# Design review: a minibinder against a Cupriavidus carboxypeptidase regulatory-like domain

The site on this carboxypeptidase regulatory-like domain-containing protein from Cupriavidus poses a problem of mixed chemistry. Its strands expose aromatic and aliphatic side chains close to charged ones, with polar loops along their edges. An 87-residue helical minibinder has to cover the greasy parts while leaving the polar groups access to a partner or to water.

Target sequence: MPTMARHEVVYASGGNDEADVKAMLAIADRFNVRLTIVDAARGEPLHGTAVFLVGRSGGSALHVTEAGPMFYLQLPAGDYRLAIGYQDWLQLTDIVVDGQPLDLTFRLPADTPAENWLFCRLANGNHAAAAVL

Starting binder sequence: NEAAREIAGDILQMFKQTPKKSVLLLAMFAKTEFKEVLGFSESNPNFKKLVKILKKLVKLKEADDPGYESAVDELEEIMEALLKELQ

The two are predicted to dock like this:
């Protein structure tokens, strides 16, 4: 099978301070997927997240560590899996890029309880020891 | 099927390009994709190994254990085995 050429994913990450927010806003119209990443408790900007993207048909892929609260992508039309990670939390969504801009807000840690596989991070006895104390 | 192989290959390439100290969240993402998109389950021996190595990686990272990097190498071998199953 012939290998499809992979598309370079164009992205910008920022929003780390007031000047950087202004810089991100100034370039926002160059991107068709624009993420805002905030903490779930207070809605404040969340720093130091990881961003993961794969195209559902393959060929597009991105992984950025230490993403800022504003994260912009220029994606070809298509279907994608997008995920935002923070500490041991991962929030995933499927998106469709069809030529209209997408503005998405991710709130982390996710409202979904960590009853998913993330409880494998729980150290044996640490939770029980805390309960005894 | 060809899209599934492409997605798995993209994830593996991400692992190869990511510093080992930073791969835990990527491994969490990969497990989700293998299960939800690629159809693996814990009845599959290699997927069961994936779940087990992720638990080990969490513990090693929390302990700042130098064995973390060799566990990442084991994770890559498990992921390559899973990709081979899609061929």

All structures and outcomes here are computed, with each verdict resting on a prediction model's interface score and not on an assay. Each round mutates the template, meaning the best design so far. Mutations always refer to the binder, and target residues are identified as such.

1. E2I replaces a helix 1 glutamate that has no steady contact with the target. The modelled interface is essentially unchanged, and the template stays. Isoleucine finds no partner either, which probably explains the indifference.

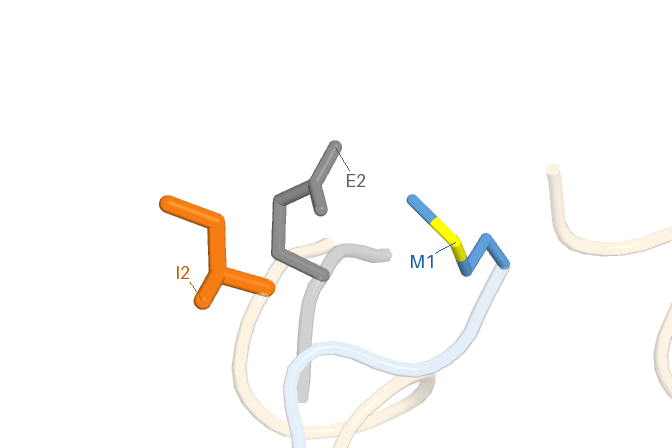
E2I is shown near target M1, with the old side chain gray, the new one orange and target residues blue. Throughout, dashed lines are the polar contacts of just the one model drawn; the text follows the consensus of the predictions, so the two can differ.

2. L25A/E33K changes helix 2, where L25 rests against target F52, G85 and Y86, and E33 forms salt bridges with target R56 and R81. The pair is far inferior by the score and is dropped. The model cannot place this binder with confidence. Alanine removes packing surface and lysine brings positive charge toward arginines, so either mutation, or both, could be responsible.

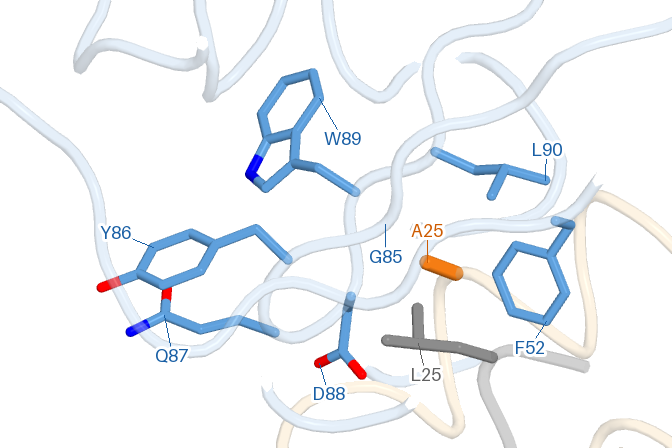
L25A is laid onto the earlier pose, beside target F52, G85 and Y86.

3. K55S shortens a helix 3 lysine with no consistent target partner at this stage. The variant is about as likely to bind, by the model, and is not kept. Serine also makes no steady contact, and binder F29 loses its contact with target L90 at no evident cost.

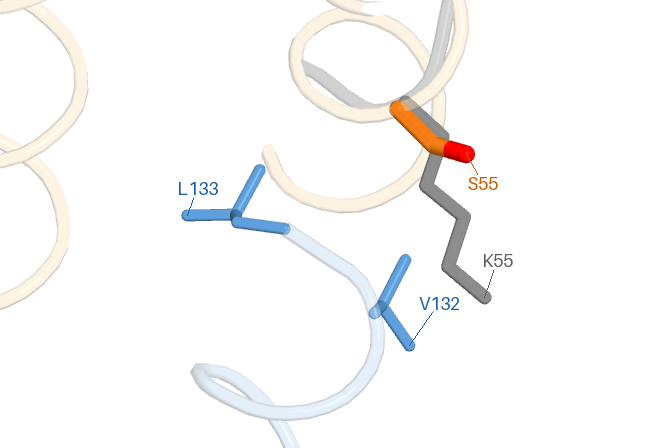
K55S is shown near target V132 and L133, with the old binder laid onto the new pose.

4. E6K/E36D alters a helix 1 glutamate lying against target G58 and a helix 2 glutamate paired with target R81. The modelled interface improves, and both mutations enter the template. Each new residue keeps its predecessor's contact, but the pose shifts: binder I7 reaches target V54, binder T32 hydrogen-bonds to target R81, and binder F29 leaves target L90. The shorter aspartate may draw helix 2 toward the arginine, although neither mutation is tested alone.

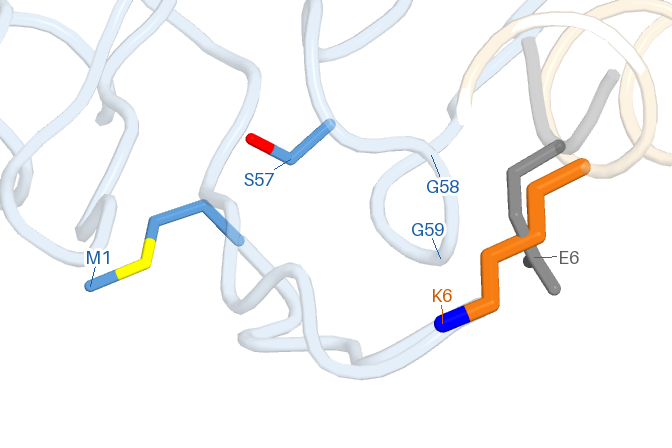
E6K is shown with target S57, G58 and G59.

5. I11E puts an acid in place of a helix 1 isoleucine that only grazes target V54. By the model, this variant is far less likely to bind, and I11 stays. No reliable pose emerges. Despite its slight contact, isoleucine may belong to a hydrophobic cluster where a carboxylate would be costly to bury.

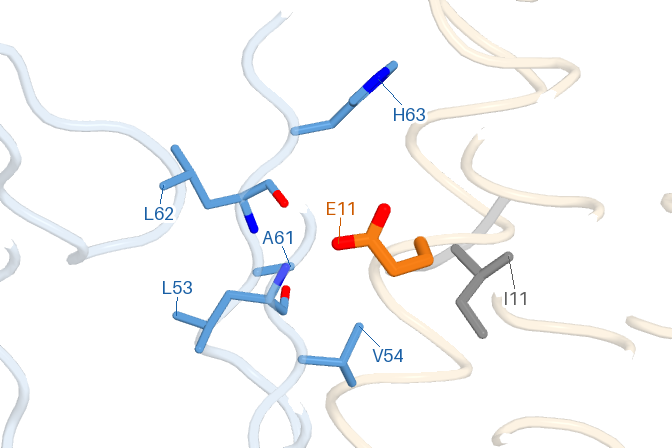
I11E is laid onto the earlier pose, near target V54, A61 and H63.

6. L25Q gives a polar tip to the helix 2 position that lies on target F52 and G85. The result is superior by the score and becomes the template. Glutamine preserves that packing and adds a hydrogen bond to the backbone of target Q87. As the pose shifts, binder P19 meets target T65 and binder K21 forms a salt bridge with target E66. In exchange, binder M14 leaves target A61 and L62, and binder T18 loses its hydrogen bond to target H63. Glutamine plausibly suits this boundary because its methylenes cover nonpolar surface while its amide reaches the loop.

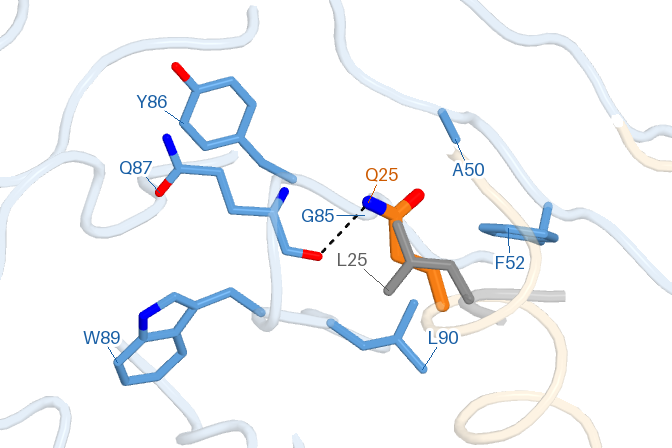
L25Q is shown with target F52, G85, Y86 and Q87.

7. E33V exchanges a helix 2 glutamate, which leans on target R81 and pairs with its charge, for a small hydrophobic residue. The modelled interface improves greatly, and the mutation is carried forward. Valine packs against target V54, while binder F29 gains target L53. Target R81 acquires a backbone hydrogen bond from binder T32 and packing from binder D36, though binder D10 loses its bond to the backbone of target G59. The likely lesson is that a salt bridge is expendable when its position can reach nonpolar surface and neighbours can satisfy the arginine.

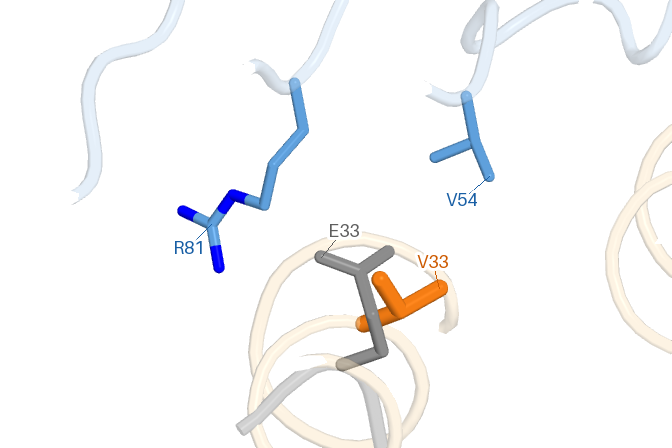
E33V is shown with target V54 and R81.

8. A27V enlarges a helix 2 alanine that just brushes target L133. It proves far inferior by the score, so alanine remains. The prediction settles on no trustworthy pose, and so faint a contact does not explain the loss. A branched side chain may crowd the binder's own fold or weaken the helix.

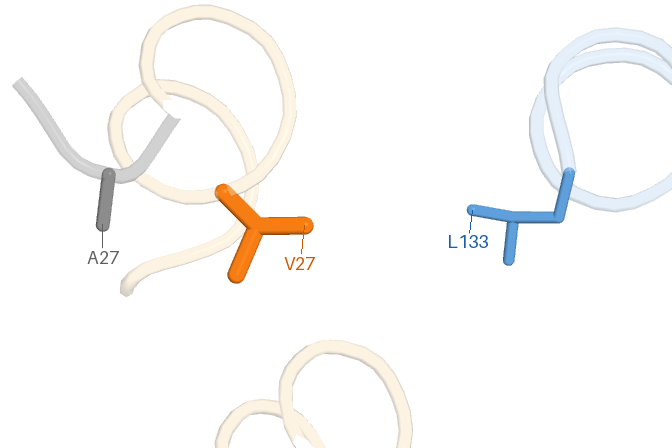
A27V is shown beside target L133.

9. S22N/K31F acts on helix 2, where S22 hydrogen-bonds to target H63, and K31 lies against target V132 and bonds to its backbone. The model rates the pair far less likely to bind, and it is discarded. The binder adopts a different pose without either hydrogen bond: N22 skims target D88 and W89, and F31 rests on target L133. Those bonds may help position the helix, but this round cannot apportion the loss.

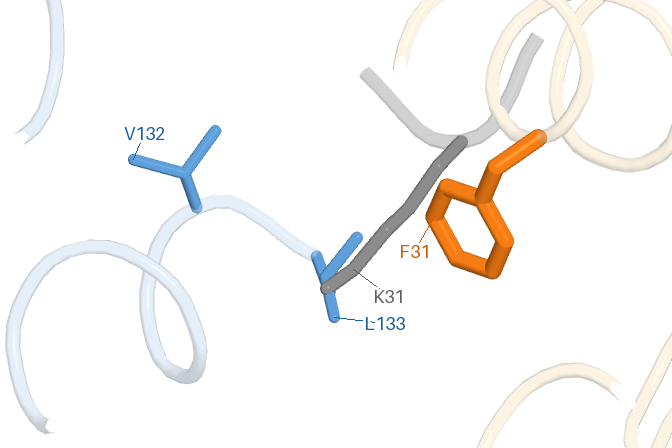
K31F is shown with target V132 and L133.

10. D10Q neutralizes and lengthens a helix 1 aspartate that sits against target A61. The variant is level with the template by the score and is not adopted. Glutamine keeps that contact and bonds to the backbone of target G58. Elsewhere, binder M28 meets target L118 and binder E62 forms a salt bridge with target R121. These additions may be too peripheral to matter.

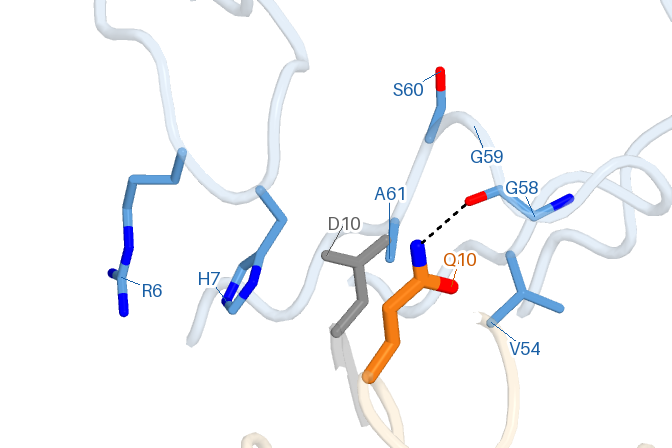
D10Q is shown with target R6, G58 and A61.

11. L26W places a large aromatic group where a helix 2 leucine contacts target F52. The modelled interface deteriorates sharply, and leucine is retained. Tryptophan touches target F52 and L90, but in a different pose, which suggests that the template's arrangement has no room for it.

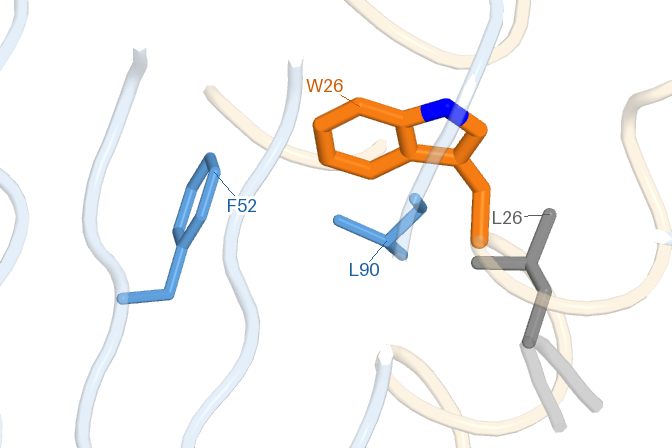
L26W is shown with target F52 and L90, with the old binder laid onto the new pose.

12. F29I removes the helix 2 ring that spans target F52, L53, V54, R81 and A83. Binding becomes far less likely, by the model, and the template holds. The variant has no dependable placement. Isoleucine is hydrophobic, but probably too short and differently shaped to cover this patch of sheet.

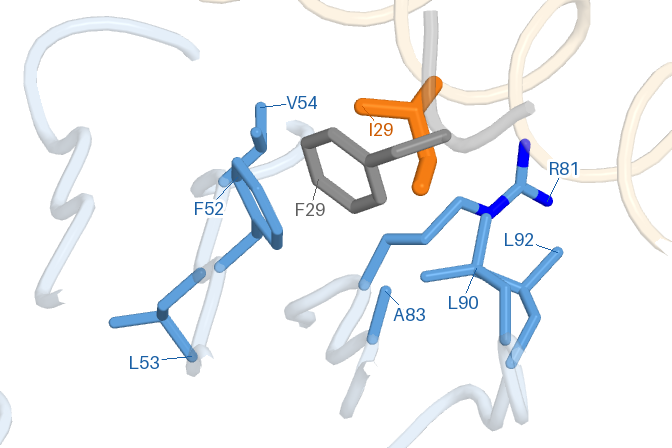
F29I is shown with target F52, L53, V54, R81 and A83.

13. F29L substitutes leucine, a better helix former than isoleucine, for the same ring over the same patch. By the score it is far inferior, and F29 stays. The pose is again uncertain. With both aliphatic replacements faring badly, the ring's size and flat face seem to matter more than helix preference.

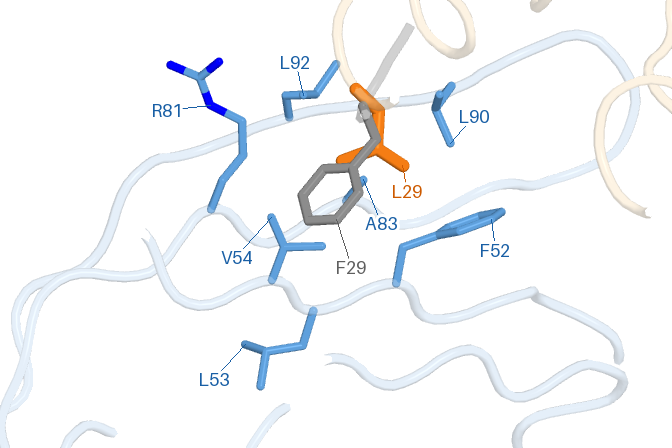
F29L is shown with target F52, L53, V54, R81 and A83.

14. M14F introduces a ring at a helix 1 methionine that touches target H63. The modelled interface neither improves nor deteriorates appreciably, and methionine stays. Phenylalanine contacts target R6, A61, L62 and H63, while binder S22 loses its hydrogen bond to that histidine. Broader packing and the lost bond may cancel out.

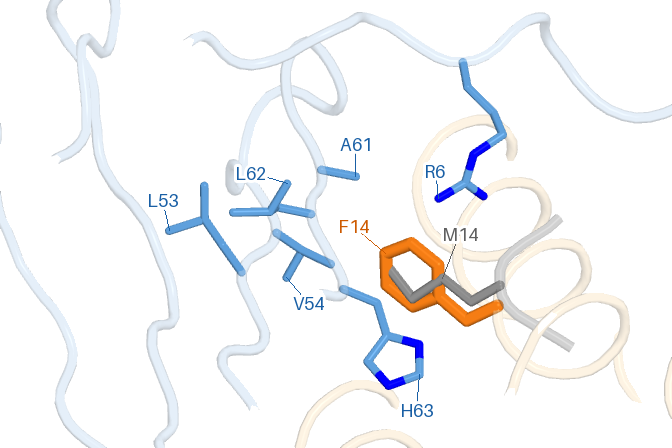
M14F is shown with target R6, A61, L62 and H63.

15. Q25N takes one methylene from the glutamine that covers target F52, G85 and Y86 and bonds to the backbone of target Q87. The model finds this variant far less likely to bind, so Q25 is kept. No convincing pose is predicted. Asparagine presumably lacks the reach to pack and hydrogen-bond at once, and it offers less nonpolar surface than the original leucine.

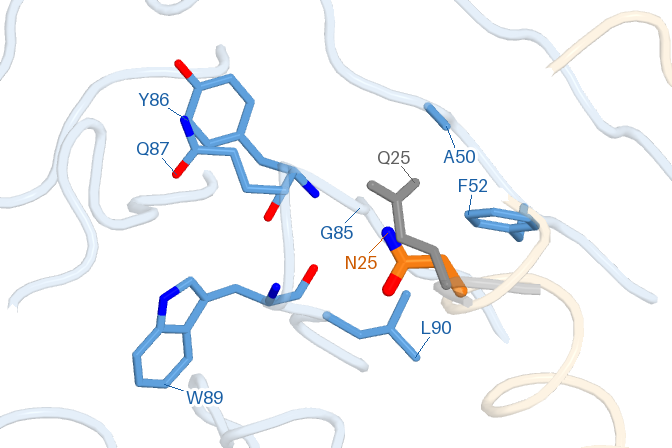
Q25N is laid onto the earlier pose, beside target F52, G85, Y86 and Q87.

16. T32E replaces a helix 2 threonine that contacts target L92 and hydrogen-bonds to target R81 through both backbone and side chain. The modelled interface deteriorates greatly, and threonine remains. Glutamate forms a salt bridge with target R81, but the pose shifts, the threonine's contacts disappear and binder D36 stops packing against the arginine. One added charge pair apparently cannot replace that compact network.

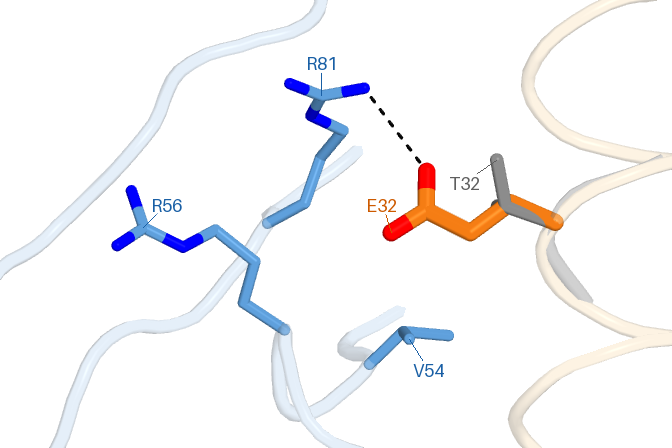
T32E is shown with target V54, R56 and R81, with the old binder laid onto the new pose.

17. S22L swaps the helix 2 serine bonded to target H63 for a larger, nonpolar residue. The outcome is far inferior by the score, and the template stands. The model gives no assured pose. Leucine cannot make the hydrogen bond, but round 14 loses that bond without a net penalty, so crowding may be the larger problem. This would also fit the asparagine of round 9, though it is not tested alone.

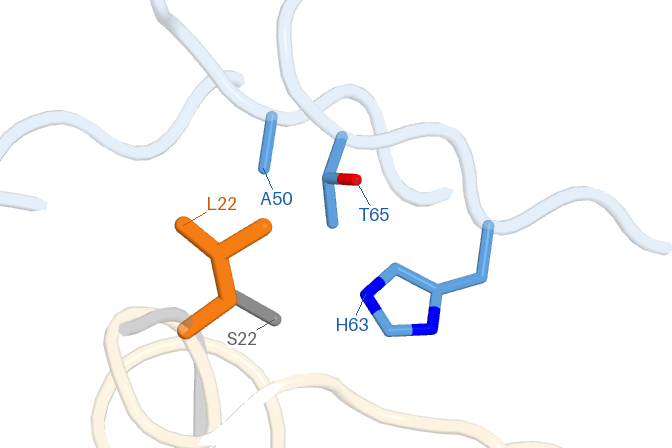
S22L is laid onto the earlier pose, near target A50, H63 and T65.

The best design is the template from round 7, carrying E6K/L25Q/E33V/E36D. It is far more likely to bind than the start, by the model, and its interface is predicted with confidence.

Final binder sequence: NEAARKIAGDILQMFKQTPKKSVLQLAMFAKTVFKDVLGFSESNPNFKKLVKILKKLVKLKEADDPGYESAVDELEEIMEALLKELQ

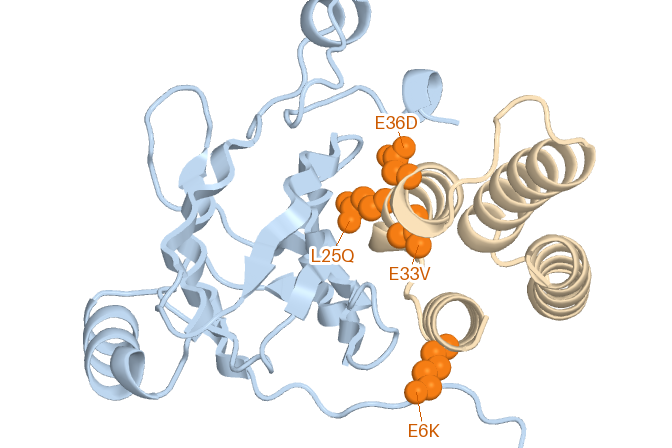
The final complex is shown with the target pale blue, the binder pale orange and the side chains that differ from the start as orange spheres.

The predictions favor a binder whose helix 2 lays a closely fitted hydrophobic centre over target F52 and V54. On the binder, that means phenylalanine at 29, leucine at 26 and a small nonpolar residue such as valine at 33. Around it they favor polar side chains of the appropriate length: glutamine at 25 for the backbone of target Q87, serine at 22 for target H63, and threonine at 32 with an acid at 36 for target R81. Binder K21 and K31 reach target E66 and V132 respectively, though their individual value is untested.

Binder positions 2, 10, 14 and 55 tolerate the mutations tried, without predicted gain. The changes to avoid in the binder, by the model, are an acid at 11 or 32, extra bulk at 22, 26 or 27, a shorter side chain at 25 and loss of the ring at 29.